Student: The target is the tail terminator, with this sequence: MADLHDQDSPDEEDFIVCWMQPVMRTAVERDIDAELPFCEVTRIDGADDPEAGTDDPVIQLDFYGLGAEAAKAAAKQGHRRMLFLFRNSPTVTLTDGTLADLDFGETLIKPARMAFEHDKIVRYTARYQLGTSYVAVS

The starting minibinder has this sequence: SYPYPVDPKVLKAMEEFKEEKEKNGEPVTNADKEALFMKISVLVDDMDPEKLMEVFMQFIGEIQ

A model of the two together, with the target as the first chain:
């Protein structure tokens, strides 16, 4: 029987990084010289409920491309991959080997162009509501 | 029939997938669904993604 201190929310940012990797380079930080297209993953809000063993993060995805056409294309593909995640709830293997899936997901803000201080790189931003349950950590 | 107009390229890709699965007698796996959806997503980048997903899910339901 699992001990309560052996349970924690899955790393939600790593979850999305691992989910997005087959489509484009994705990480929680973007270096200025990162290969494009690139998806940056940031938890920007959300409440957890330790008594229920749940966490409901709000995740922002930023899609970067060289020029508006490339950034928009990256955002379209990334968004469709997120929709697949929400409709099919596949199990994702995290960086540490943990298996996780979502309880739910929904789009809060569809990808839209956002101001970004760069001569050539363009950013599209989207936001998603996720729900996760605590899992046993090894 | 689908609830929205579907680009012939998407219809062709989905039909080819169906024929291949029928030929081999193999079940449709979650990996197959993921790969097919990403393939059709590239074929039509101007379709509303929710509508594309609905078409896809109906297709998958029909062949399982």
């Amino acid at each position: 029987m699992a001990d309560l201190h052996d349970q924690d929310s899955p790393d939600e940012e790593d979850f999305i990084v691992c989910w997005m990797q087959p489509v484009m380079r994705t990480a929680v930080e973007r270096d200025i010289d990162a290969e494009l297209p690139f998806c940056e993953v940031t938890r920007i809000d959300g409440a957890d409920d330790p008594e229920a063993g749940t966490d409901d993060p709000v995740i922002q995805l930023d899609f970067y491309g060289l020029g508006a056409e490339a950034a928009k294309a990256a955002a379209k593909q990334g968004h469709r991959r997120m929709l697949f995640l929400f409709r099919n709830s596949p199990t994702v293997t995290l960086t540490d080997g943990t298996l996780a899936d979502l309880d739910f997901g929904e789009t809060l803000i569809k990808p839209a162009r956002m101001a970004f201080e760069h001569d050539k790189i363009v950013r599209y931003t989207a936001r998603y509501q996720l729900g996760t349950s605590y899992v046993a950590v090894s | 029939s689908y609830p929205y107009p579907v680009d012939p390229k998407v219809l062709k890709a989905m039909e080819e997938f169906k024929e291949e699965k029928e030929k081999n007698g193999e079940p449709v796996t979650n990996a197959d669904k993921e790969a097919l959806f990403m393939k059709i997503s590239v074929l039509v980048d101007d379709m509303d993604p929710e509508k594309l997903m609905e078409v896809f899910m109906q297709f998958i339901g029909e062949i399982q």

Tutor: Every structure and binding effect we discuss is a computational prediction, not a measurement.

Student: How does a design with E to L at binder position 34 fare against the start?

Tutor: It is predicted to fare about equally. E34, in the binder's second helix, rests against the target's W19 and F84 and forms a salt bridge with its R81. Leucine touches all three but cannot pair charges, so nonpolar contact may make up for the lost bridge. The start remains the best design so far.

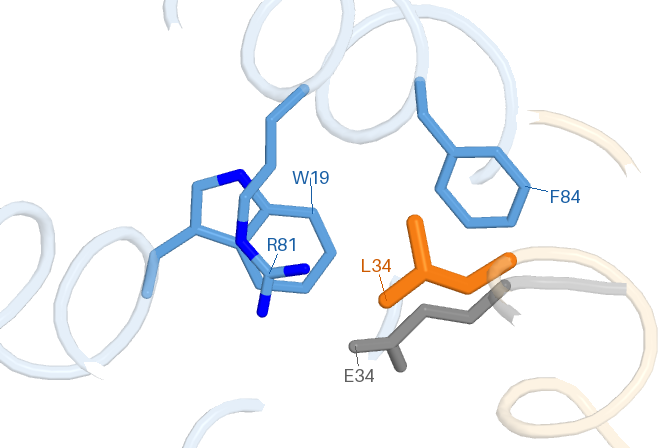
E to L at position 34 beside target W19, R81 and F84, with the old side chain gray, the new one orange and target residues blue. In every panel, a dashed line is a polar contact in that particular model; some don't hold up in repeat predictions, and the text doesn't count them.

Student: Can V to G at position 44 out-bind the start?

Tutor: Yes, by a large predicted margin. Either residue in this binder loop makes a backbone hydrogen bond to the target's R80. Elsewhere, binder S41 now packs against R80, and binder E54 gains a salt bridge to target R87. Glycine allows backbone angles that valine resists, which may let the neighboring helices settle better. This becomes the best design so far.

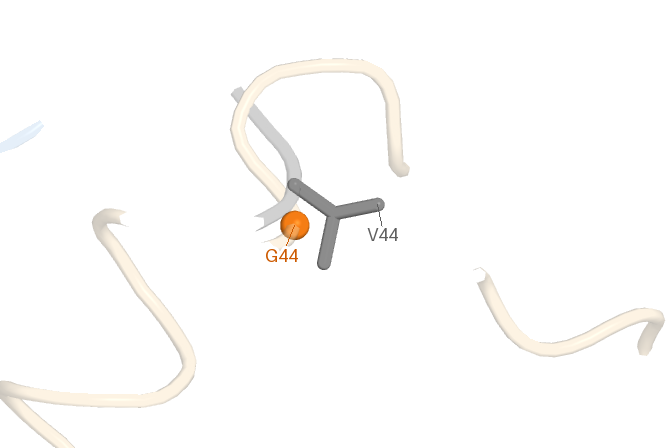
V to G at binder position 44.

Student: Briefly, what does E to R at position 34 do to binding?

Tutor: It greatly impairs predicted binding compared with the G44 design. No reliable bound arrangement emerges, so the new contacts are unknown. A plausible cause is that a long, positive side chain now faces the target's R81, where glutamate offers an opposite charge. E34 stays.

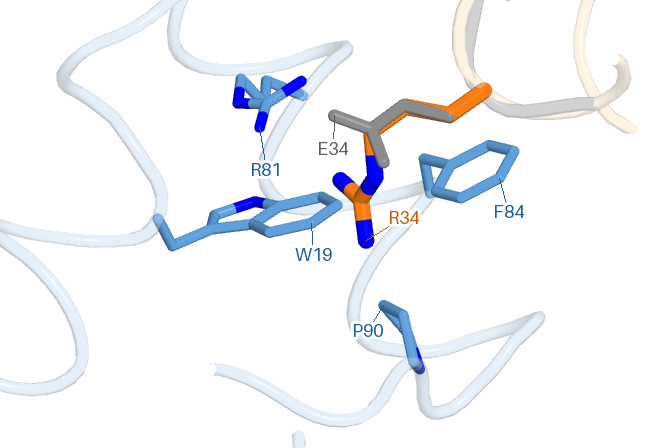
E to R at position 34, overlaid on the earlier pose with target W19, R81, F84 and P90.

Student: Does combining V to H at position 42, E to D at position 50 and M to Y at position 53 give the target a stronger partner?

Tutor: No, a far weaker one is predicted, with no trustworthy placement. Before the mutations, binder V42 only grazes target Q77, E50 touches target L83 and pairs with K110, and M53 lies against target L83, F84 and R87. Aspartate may be too short or tyrosine too bulky, but the blame cannot be assigned. None is kept.

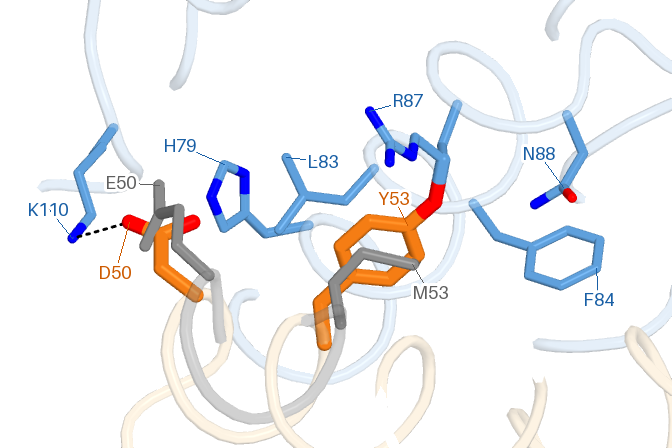
M to Y at position 53 and E to D at position 50, near target H79, L83, F84, R87 and K110.

Student: Is D to P at position 45 tolerated without loss of affinity?

Tutor: Yes, and predicted affinity even improves. This loop position gives up a salt bridge to target K76 but keeps its backbone hydrogen bonds to K76 and R80. Binder P49 gains contact with K76, E50 hydrogen-bonds to target H79, and M38 shifts from target R81 to P22, while binder S41 lets go of R80. Proline's ring may hold the loop in a useful shape. P45 joins G44 in the best design so far.

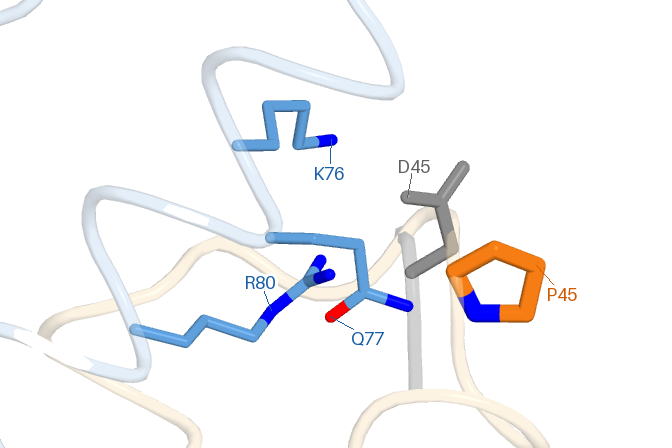
D to P at position 45, with target K76, Q77 and R80.

Student: How does M to D at position 47 fare against that design?

Tutor: Far worse, by prediction. The binder's M47 makes a backbone hydrogen bond to target R80, whereas aspartate hardly reaches it. Binder P45 also loses its bond to R80, although S41 regains one. The loop seems to rearrange, so an acid near an arginine is no guarantee of a salt bridge. M47 stays.

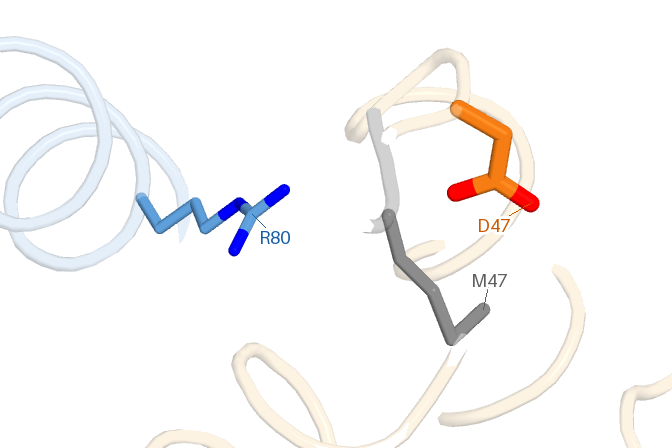
M to D at position 47, with target R80.

Student: Can M to K at position 53 out-bind the best design so far?

Tutor: No, it is expected to fall far short, and its position on the target is uncertain. From the binder's third helix, methionine covers target L83, F84 and R87. Lysine would bring a positive charge to two nonpolar residues and an arginine, probably a poor match. M53 is retained.

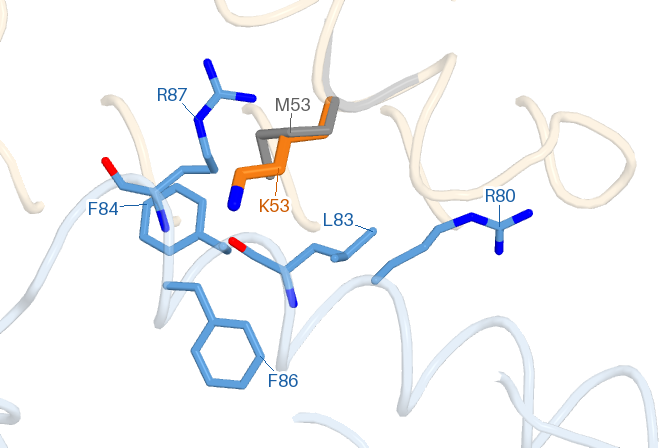
M to K at position 53, overlaid on the earlier pose with target R80, L83, F84 and R87.

Student: What about binding with S to T at position 41, P to A at position 49 and M to E at position 57?

Tutor: Together they sharply impair it in the prediction. Binder S41 bonds to target Q77, and threonine bonds to both Q77 and R80. Position 57 trades packing on target R87 for a salt bridge. However, alanine loses proline's close fit against target K76, H79 and R80, and binder E50 loses its contacts with H79 and L83. Those losses may outweigh the new polar contacts, though no mutation is isolated. All three are dropped.

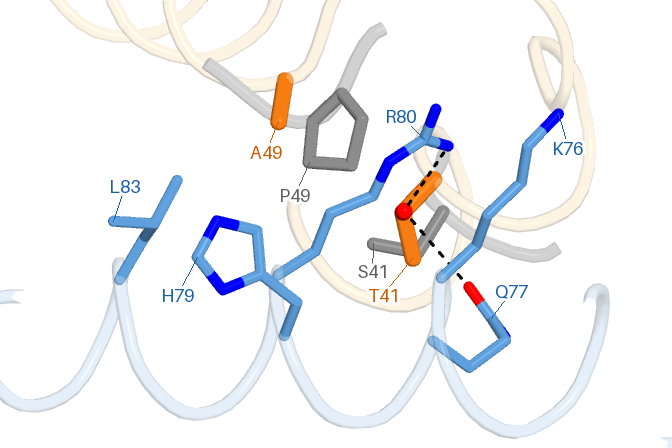
P to A at position 49 and S to T at position 41, with target K76, Q77, H79, R80 and L83.

Student: Does E to Y at position 34 make a stronger partner?

Tutor: No, a much weaker one is predicted, without a dependable bound structure. Tyrosine cannot keep glutamate's salt bridge to target R81, and its ring may fit poorly beside the target's W19 and F84. The binder keeps E34.

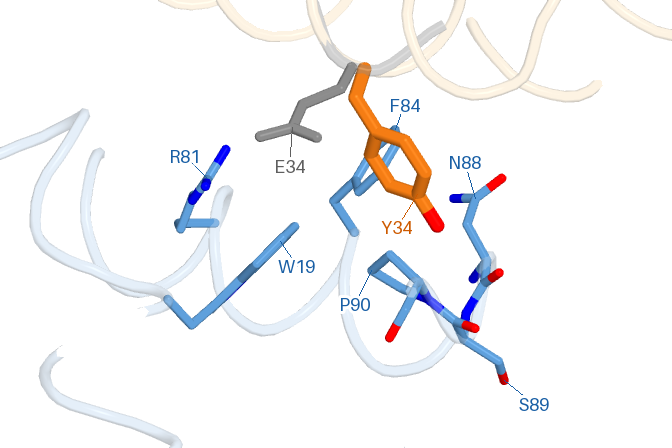
E to Y at position 34, overlaid on the earlier pose with target W19, R81, F84 and nearby residues.

Student: Is F to I at position 56 tolerated?

Tutor: No, much of the predicted affinity is lost. The binder's F56, in the third helix, lies against the target's F84. The isoleucine design cannot be placed reliably, but a smaller, branched side chain presumably fails to replace the contact between two aromatic rings. F56 stays.

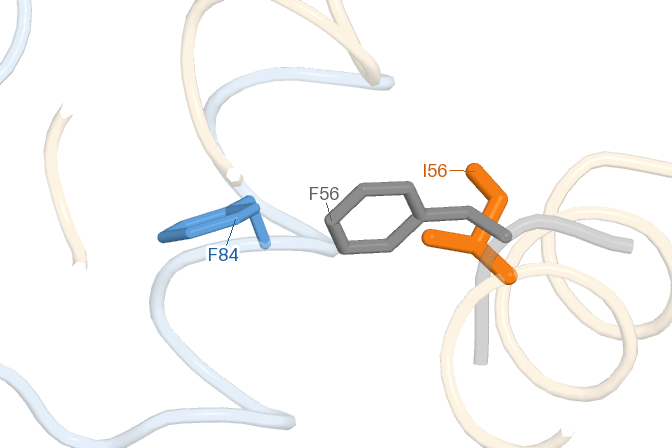
F to I at position 56, with target F84.

Student: How does a design fare with N to M at position 30, K to L at position 33 and P to D at position 49?

Tutor: It is predicted to fare better. Binder N30 has no steady contact, while methionine reaches target F84, N88 and P90. L33 leans on F84 as the lysine does. D49 keeps proline's contacts with target K76, H79 and R80 and adds salt bridges to K76 and R80. Both wider nonpolar coverage and charge pairing could help, though their shares are unknown. All three join G44 and P45 in the best design so far.

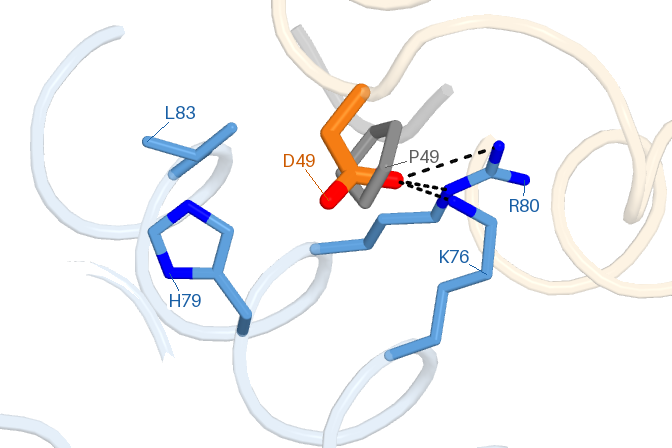
P to D at position 49, with target K76, H79, R80 and L83.

Student: Can E to Q at position 34 out-bind that design?

Tutor: No, it falls far short in the prediction, with no convincing bound arrangement. Glutamine is about glutamate's size but neutral, which suggests that the salt bridge to target R81 matters. Leucine ties without that bridge, perhaps through better nonpolar packing, though that comparison is in the starting design. E34 remains.

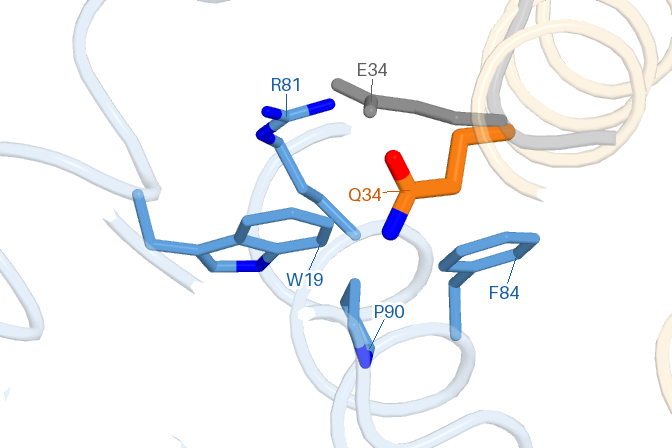
E to Q at position 34, overlaid on the earlier pose with target W19, R81, F84 and P90.

Student: In short, how does M to R at position 38 affect binding?

Tutor: It severely impairs modelled binding and leaves the placement unresolved. M38, in the binder's second helix, sits against target R81, so an arginine there would probably be repelled. The mutation is dropped.

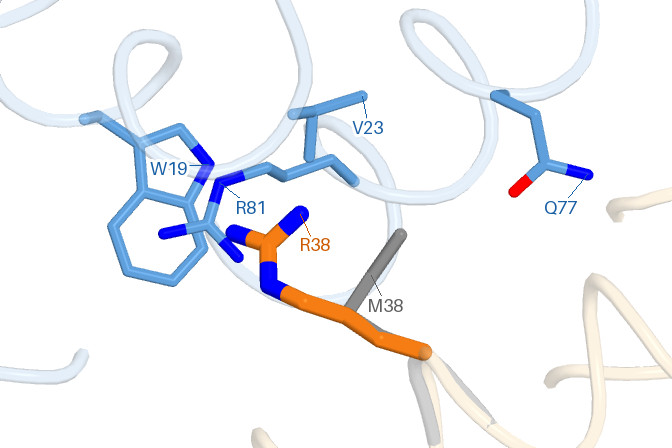
M to R at position 38, overlaid on the earlier pose with target W19, V23, Q77 and R81.

Student: Does the target get a stronger partner from E to W at position 34, M to K at position 38 and S to E at position 41?

Tutor: No, a far weaker one is expected, and its contacts cannot be trusted. The mutations remove the acid that pairs with target R81, put a positive charge where methionine meets R81, and enlarge a serine that bonds to target Q77 and R80. Any of these could hurt, and none is kept.

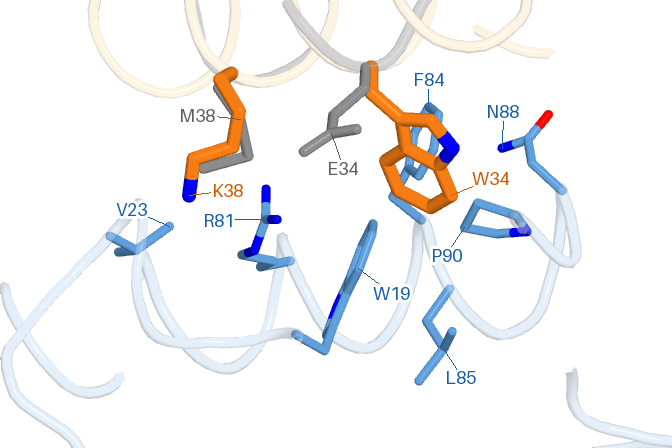
E to W at position 34 and M to K at position 38, overlaid on the earlier pose with target W19, V23, R81 and F84.

Student: Is V to Y at position 42 tolerated without loss of affinity?

Tutor: Yes, with predicted affinity about unchanged. Valine and tyrosine both merely brush the target's Q77, so the ring seems to find room but little to hold. With no gain, V42 stays.

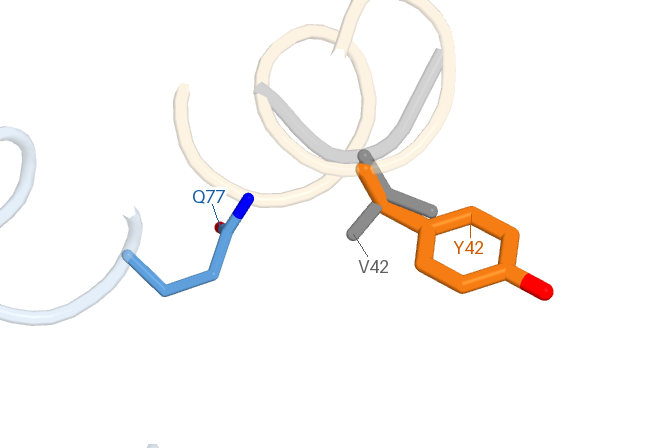
V to Y at position 42, with target Q77.

Student: How does L to A at position 52 fare against the best design so far?

Tutor: About equally, by prediction. Leucine in the binder's third helix packs against target R80, while alanine scarcely touches it. That contact apparently contributes little, but its removal brings no benefit, so L52 stays.

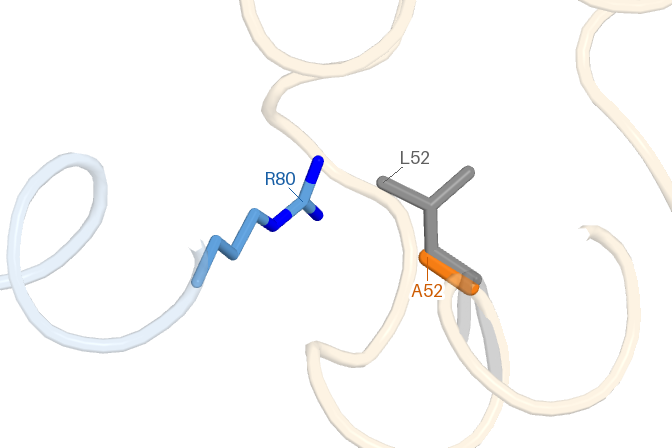
L to A at position 52, with target R80.

Student: Which design is best overall?

Tutor: The one carrying M30, L33, G44, P45 and D49. It has a confidently modelled interface and is predicted to bind far better than the start. Its sequence is: SYPYPVDPKVLKAMEEFKEEKEKNGEPVTMADLEALFMKISVLGPDMDDEKLMEVFMQFIGEIQ

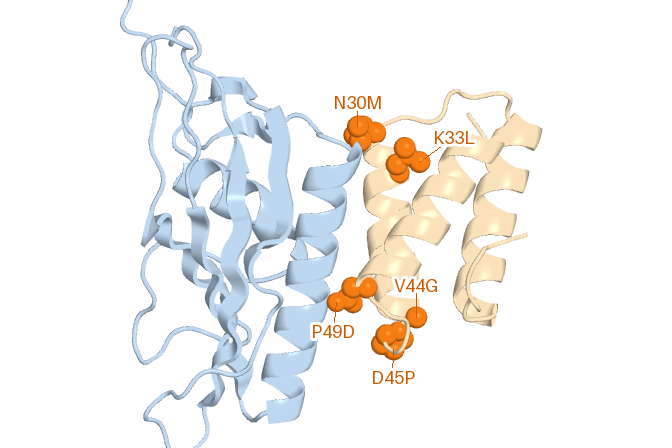
The whole final complex, with the target pale blue, the binder pale orange and side chains that differ from the start as orange spheres.

Student: What does this target want from a binder?

Tutor: The predictions favor nonpolar coverage around the target's F84, supplied by binder M30, L33, F37, M53 and F56. They also favor acids placed to meet its positive residues: binder E34 with target R81, D49 with K76 and R80, and E54 with R87. In the binder's loop they prefer glycine at 44, proline at 45 and methionine at 47, with backbone hydrogen bonds from S41, G44 and M47 holding target R80. Binder positions 42 and 52 each accept a change of size.

They disfavor positive side chains at binder positions 34, 38 and 53, glutamine or tyrosine at 34, aspartate at 47 and isoleucine at 56. At those positions, the favored choices are glutamate at 34, flexible, uncharged methionines at 38, 47 and 53, and an aromatic ring at 56.